A binder at this site on the DUF6314 domain-containing protein has to deal with two kinds of chemistry at once. The target's strands present many aromatic and aliphatic side chains, while arginines, aspartates and a lysine lie close by, and charged groups are costly to shield from water unless they find partners. The binder is a 112-residue nanobody, numbered sequentially along its chain rather than by an antibody scheme. All structures and binding effects described here are computed, and none has been measured.

Target sequence: MLGPSQAGSTTAGKWAVERQLHDRSAGTRGTFTGVVLFTPTGDDGIILREEGTMRWPTFTGPASREYLLRAADRPDALDVFFADGRPFHRMSFTPQANLDQHWCDPDTYRVAYTCEGPDAFSYTWDVSGPRKDLLLSSVLTRHG

Starting nanobody: EVQLVESGGGLVQAGGSLRLSCVASGIDISGDDMAWYRQPPGNERDWVATIDGGYTYYADSVKGRFTVSRDNAKNTLYLQMNSLEPEDTATYYCWDWFYGIWGQGTLVTVSS

Predicted starting complex, target first:
Amino acid sequence: MLGPSQAGSTTAGKWAVERQLHDRSAGTRGTFTGVVLFTPTGDDGIILREEGTMRWPTFTGPASREYLLRAADRPDALDVFFADGRPFHRMSFTPQANLDQHWCDPDTYRVAYTCEGPDAFSYTWDVSGPRKDLLLSSVLTRHG
Amino acid sequence: EVQLVESGGGLVQAGGSLRLSCVASGIDISGDDMAWYRQPPGNERDWVATIDGGYTYYADSVKGRFTVSRDNAKNTLYLQMNSLEPEDTATYYCWDWFYGIWGQGTLVTVSS
């Protein structure tokens, strides 16, 4: 089961990511393929770096982002922060606690995490707002 | 189609000002955290400024000189750069937090 100890304390890890993007308001679909690297820091944190290629029907281009992860006040969770230190959401694979949300006025971003096995996990972002209706589904598999 | 296009770069003397624009297509940036980054020649890309709802945040090196803003009617993010210094020379990139996408960049050169 993927958790804080598997993600950080035992191995810095490289993961393949495959993401489907569905803009339900526009009726369009895209993909993202890339890698995610979890790198322990010297201060009990983890840097999550994602980079790869975004593809839409008429656009292909690079995409990347970085988050900071820190142990939460529960052993089964990590708190996720933007690179500038602002809080974002909580990552957990425990079934009763695997959901969270982020408010970015006027839109709501809902995340759900699922453990797929010792070397795989998935998550979704379901986004709703006055002019947004998006579903992003990501599957991550460990490279080694 | 999701796309970010930067413009407004150019050559300016130290002490001068420039206003950069980033026009978004295919996404509504009014709800997104958006950021400016810059890449000096031969260096890594550095964070410059972020806009998150009504809040703005700045790297220490630009605080007080740069202002990030957006115009929702034009779906455009701006970076007003005042009191420019030669150390501000870089390619400036617009970035969307949720998709992680980057624009192509616009070059700013500050001469002494």
């Amino acid at each position: 089961m993927l958790g804080p100890s598997q993600a950080g304390s035992t191995t810095a890890g490289k993961w393949a990511v495959e993401r489907q993007l569905h803009d339900r308001s526009a009726g369009t679909r895209g993909t993202f393929t890339g890698v995610v690297l979890f790198t322990p820091t010297g201060d009990d944190g983890i840097i999550l770096r994602e980079e790869g290629t975004m593809r839409w029907p008429t656009f292909t281009g690079p995409a990347s982002r970085e988050y900071l992860l820190r142990a939460a006040d529960r052993p089964d969770a990590l708190d996720v922060f933007f690179a500038d230190g602002r809080p974002f959401h909580r990552m957990s694979f425990t079934p009763q606690a695997n959901l969270d949300q982020h408010w970015c006025d006027p839109d709501t971003y809902r995340v759900a995490y699922t453990c797929e096995g010792p070397d795989a996990f998935s998550y979704t972002w379901d986004v709703s707002g006055p002019r947004k209706d998006l579903l992003l589904s990501s599957v991550l598999t460990r490279h080694g | 189609e999701v796309q970010l296009v930067e413009s407004g770069g150019g050559l300016v003397q130290a002490g001068g000002s420039l206003r950069l624009s980033c026009v978004a297509s295919g996404i509504d940036i009014s709800g997104d955290d958006m950021a400016w980054y810059r890449q000096p020649p031969g260096n890594e890309r550095d964070w410059v400024a972020t806009i998150d709802g009504g809040y703005t945040y700045y790297a220490d090196s630009v605080k007080g000189r740069f202002t990030v803003s957006r115009d929702n009617a034009k779906n455009t993010l701006y970076l007003q750069m005042n009191s420019l210094e030669p150390e501000d020379t870089a390619t400036y990139y617009c970035w969307d937090w949720f998709y992680g996408i980057w624009g192509q960049g616009t070059l700013v050169t500050v001469s002494s």

In the starting model, the binder's CDR3 lays Trp97, Phe98 and Tyr99 against the hydrophobic surface, while aspartates in CDR1 and CDR2 pair with the target's Arg86, Arg131 and Lys132. Each candidate is made from, and compared with, the best design so far, called the incumbent.

The first candidate carries D33M in CDR1, replacing an aspartate that forms a salt bridge with target Arg86. The predicted effect is neutral, and the starting design stays. Met33 rests against target Phe82, and binder Ser30 and Trp97 pick up hydrogen bonds, which may offset the lost charge pair.

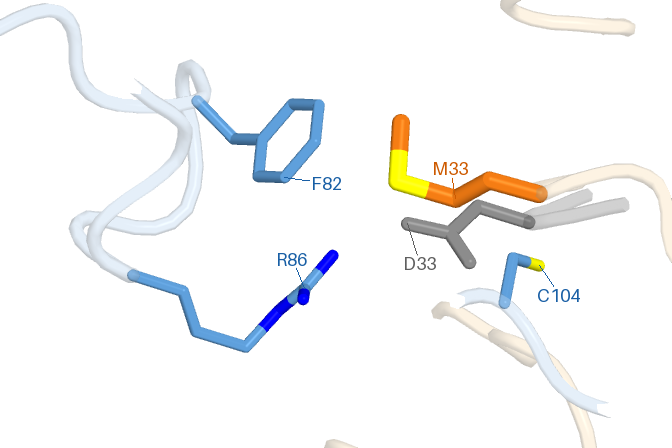
D33M near target Phe82, Arg86 and Cys104, with the old side chain gray, the new one orange and target residues blue. Each close-up shows one of several predicted models, with close polar atoms joined by dashes; the text follows the consensus of the predictions, so the two can differ.

Y99W and G100L come together in CDR3, where Tyr99 contacts target Leu21, Met54 and Trp56, and Gly100 shares a backbone hydrogen bond with target Ser64. The pair is computed to be unfavorable. No reliable pose emerges, so crowding by the two larger side chains is only a possibility.

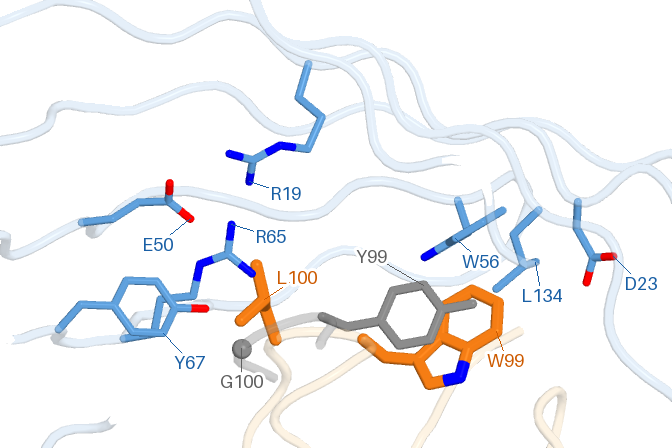
Y99W and G100L laid onto the earlier pose, near target Trp56, Arg65 and Tyr67.

T50Q alters a CDR2 threonine that grazes target Asp84 and Arg86, and F98D replaces a ring set against target Tyr109, Trp125, Val127, Leu134 and Leu136. The result is a predicted loss. The candidate cannot be placed with confidence, but a carboxylate would probably pay heavily for leaving water among such nonpolar neighbors.

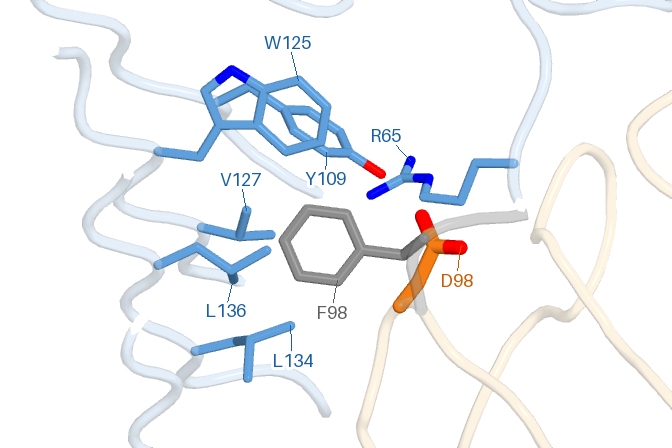
F98D with target Tyr109, Trp125, Val127, Leu134 and Leu136.

D33E and the CDR2 replacement Y57R change two neighbors of target Arg86, one salt-bridged to it and the other lying against it. This combination is computed to be favorable and becomes the incumbent. Glu33 keeps the bridge, and Arg57 adds another with target Asp84. Matching both charges on this target loop plausibly helps, though neither replacement is tested alone.

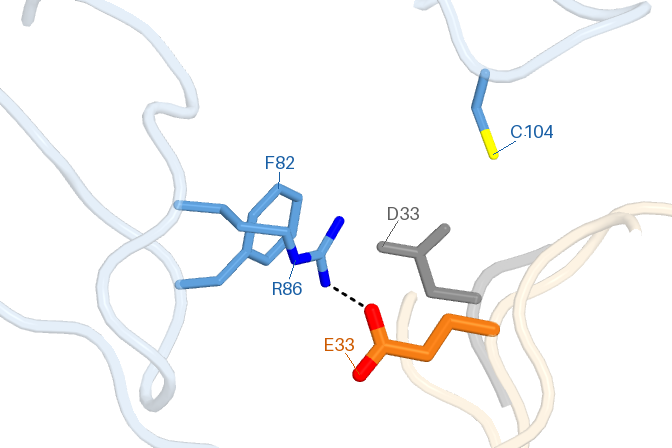
D33E beside target Phe82, Arg86 and Cys104.

G100P puts proline where the binder's glycine pairs with the backbone of target Ser64. Its predicted effect is negative. The pose is uncertain, but proline has no amide hydrogen and restricts backbone angles, either of which could disturb that pairing.

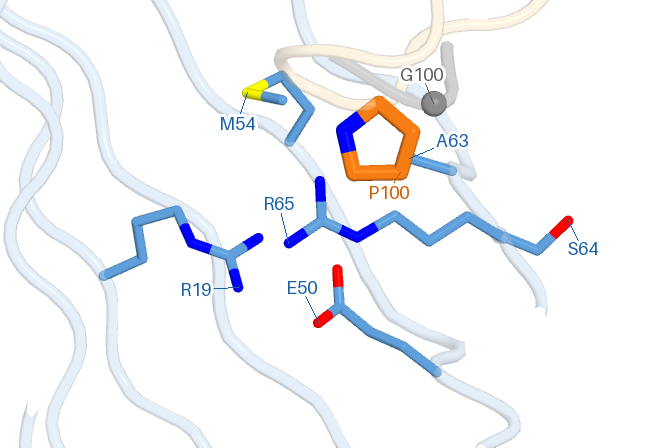
G100P near target Ala63, Ser64 and Arg65.

S30W removes a CDR1 serine that hydrogen-bonds to target Arg131 in the incumbent, while G100S adds a small side chain opposite target Ser64. Together they give a predicted loss. With no dependable structure, it cannot be assigned to either position.

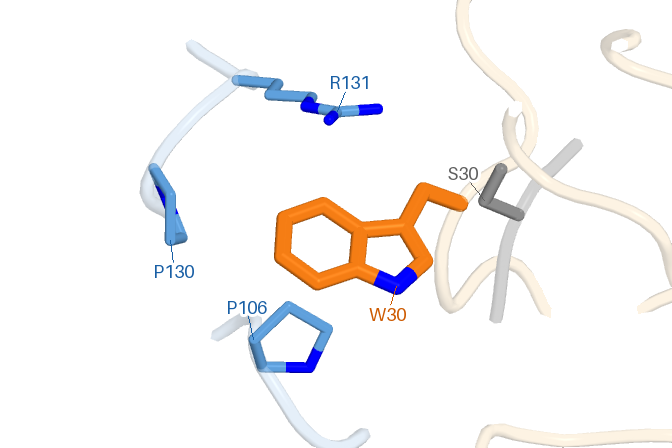
S30W beside target Pro106, Pro130 and Arg131.

W97K exchanges the CDR3 indole that lies against target Phe82, Phe88 and Tyr109 for lysine. The predicted loss is large. Although the new contacts are unresolved, a flexible, charged chain is probably a poor substitute for a broad ring in this aromatic cluster.

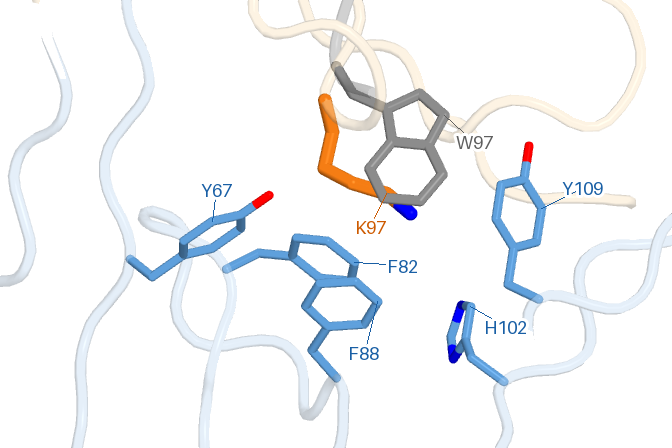
W97K among target Tyr67, Phe82, Phe88, His102 and Tyr109.

S30H changes only the binder serine that hydrogen-bonds to target Arg131. A predicted gain follows, and the replacement is carried forward. His30 merely brushes target Pro106, Asp107 and Arg131 in this model, so the contacts do not explain the improvement.

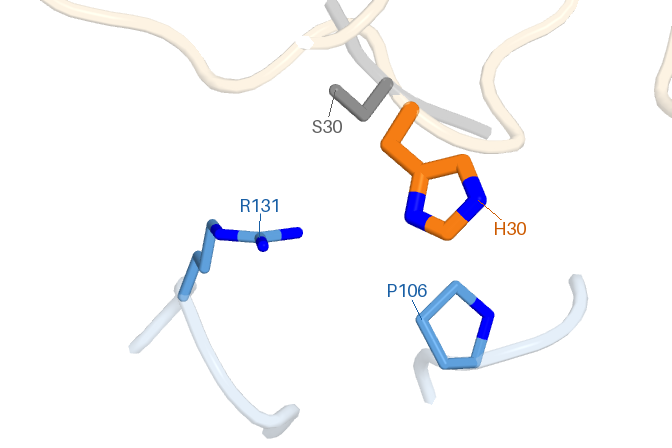
S30H next to target Pro106 and Arg131.

G100P is now tried with His30 present, again replacing the backbone partner of target Ser64. It is computed to be strongly unfavorable. Once more there is no trustworthy pose, consistent with proline being ill suited to this stretch of CDR3.

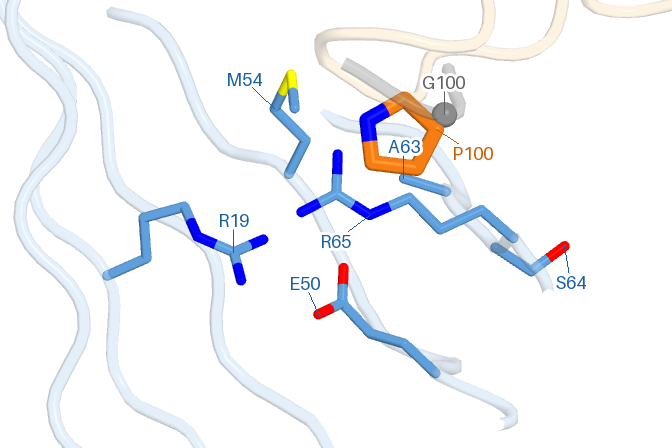
G100P laid onto the earlier pose, near target Ala63, Ser64 and Arg65.

Y99F removes the hydroxyl from the ring touching target Leu21, Met54 and Trp56, and I101A shortens a CDR3 side chain touching target Met54 and Phe59. The predicted effect is strongly positive, making this the incumbent. Phe99 keeps target Met54 and now meets Leu134 and Leu136, while Ala101 makes only glancing contact. Binder Val2 also reaches target Met54, and binder Phe98 gives up target Leu134. A less polar ring with a smaller neighbor may settle better among the leucines, but the two contributions cannot be separated.

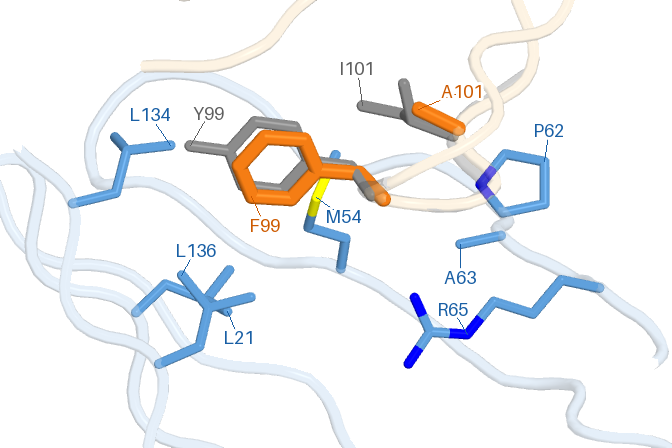
Y99F and I101A with target Leu21, Met54, Pro62, Leu134 and Leu136.

G100Q introduces a long polar side chain at the glycine bonded to target Ser64. This brings a large predicted loss. No pose is reliable, but since glutamine retains its backbone amide hydrogen, limited room or a need for glycine's flexibility seems the likelier cause.

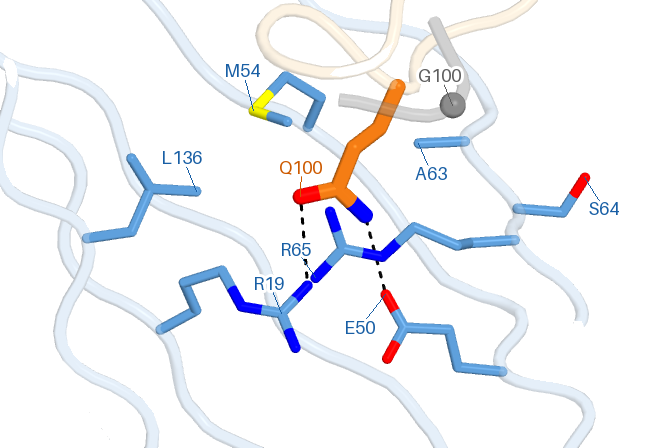
G100Q near target Arg19, Glu50, Met54 and Ser64.

D32N neutralizes a CDR1 aspartate that bridges to target Lys132 and sits near the like charge of target Asp107; G100T accompanies it opposite target Ser64. The candidate is computed to be unfavorable. Asn32 hydrogen-bonds to Lys132 and Thr100 preserves the backbone bond, but the pose shifts. Binder His30 and Glu33 gain contacts as Glu1 and Val2 lose some. The missing salt bridge, the branched threonine or both could be responsible.

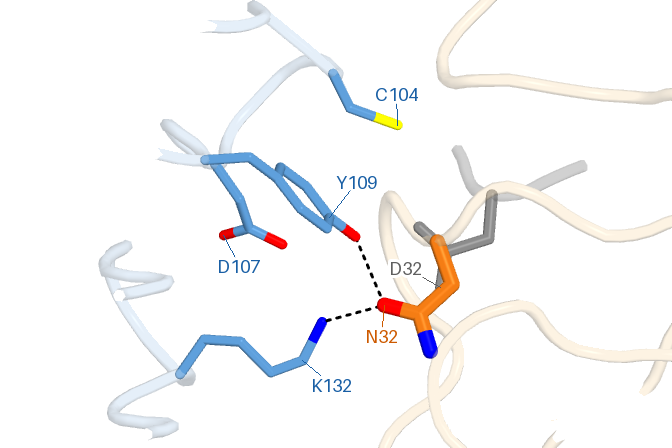
D32N with target Cys104, Asp107, Tyr109 and Lys132.

G26A and E33L both fall in CDR1, where Gly26 skims target Asp23 and Glu33 pairs with target Arg86. Their predicted effect is strongly negative. Ala26 remains marginal, Leu33 leans on target Phe82, and binder Phe99 gains target Leu21. Losing the salt bridge may matter, yet D33M made a similar trade without a predicted cost in the starting design, so side-chain shape, the changed background or Ala26 may contribute.

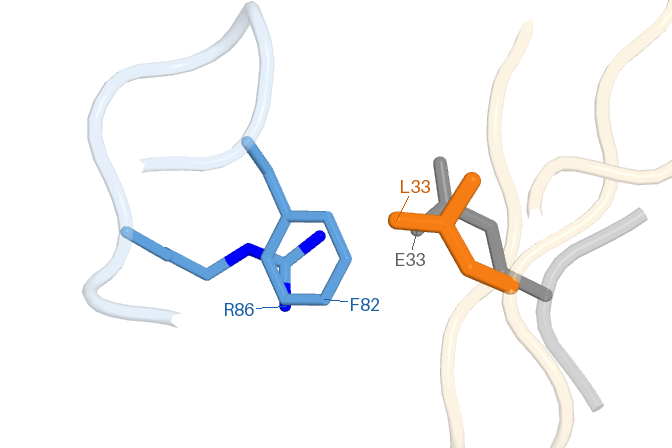
E33L beside target Phe82 and Arg86.

G26L and A101P replace two lightly engaged binder residues, the first near target Asp23 and the second near target Met54, Pro62 and Ala63. A large predicted loss results, without a dependable pose. Both positions may help shape their loops despite making little contact.

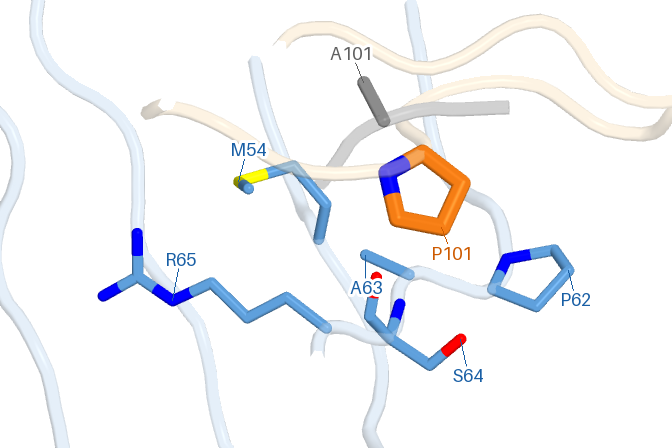
A101P near target Met54, Pro62 and Ala63.

D28S replaces a CDR1 aspartate salt-bridged to target Arg131 and hydrogen-bonded through backbone to target Lys132. With it, F98L replaces the ring contacting target Tyr109, Trp125, Val127 and Leu136. The two are computed to be strongly unfavorable. Ser28 keeps the backbone bond but offers Arg131 a hydrogen bond in place of the salt bridge. Leu98 touches target Tyr109, Lys132, Leu134 and Leu136, losing Trp125, Val127 and a backbone bond to Arg65. Either replacement could be costly.

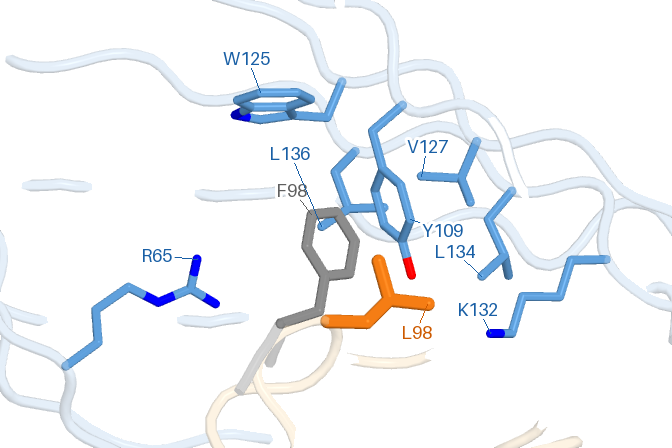
F98L, from the candidate also carrying D28S, with target Arg65, Tyr109, Trp125 and Val127.

F98L alone removes the same ring from those hydrophobic neighbors, with binder Asp28 intact. Here too the predicted loss is large. Leu98 keeps the backbone bond to target Arg65 and touches Tyr109, Lys132 and Leu134, but misses Trp125 and Val127, while binder Phe99 loses target Leu134 and Leu136. Leucine appears too short to fill this pocket, although it is hydrophobic.

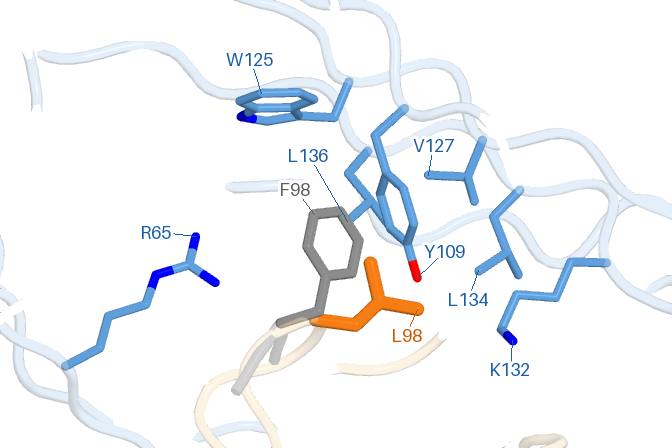
F98L alone with target Tyr109, Trp125, Val127, Leu134 and Leu136.

The best design carries D33E, Y57R, S30H, Y99F and I101A, a large predicted gain over the start. Its interface is modelled with confidence, and in that model binder His30 hydrogen-bonds to target Arg131.

Final nanobody: EVQLVESGGGLVQAGGSLRLSCVASGIDIHGDEMAWYRQPPGNERDWVATIDGGYTRYADSVKGRFTVSRDNAKNTLYLQMNSLEPEDTATYYCWDWFFGAWGQGTLVTVSS

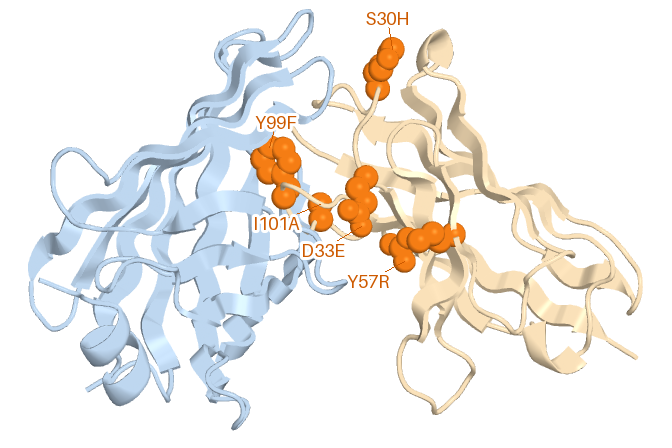
The final complex, with the target pale blue, the binder pale orange and side chains that differ from the start as orange spheres.

The predictions favor a binder with an aromatic CDR3 core: Trp97 against target Phe82, Phe88 and Tyr109, and Phe98 reaching target Trp125 and Val127. Beside these, they favor phenylalanine at binder position 99 together with alanine at 101, and glycine at 100 for backbone pairing with target Ser64. Around the core, the preferred design matches charges, with binder Asp28 facing target Arg131, Asp32 facing Lys132, Glu33 and Asp52 facing Arg86, and Arg57 facing Asp84. Histidine is preferred to serine at binder position 30, for unclear reasons.

The same predictions argue against charged residues in the aromatic core, leucine at 98, and proline or glutamine at 100. Every other candidate that replaces Gly100, and both that replace Gly26, also show predicted losses, although each carries a second replacement that may share the blame.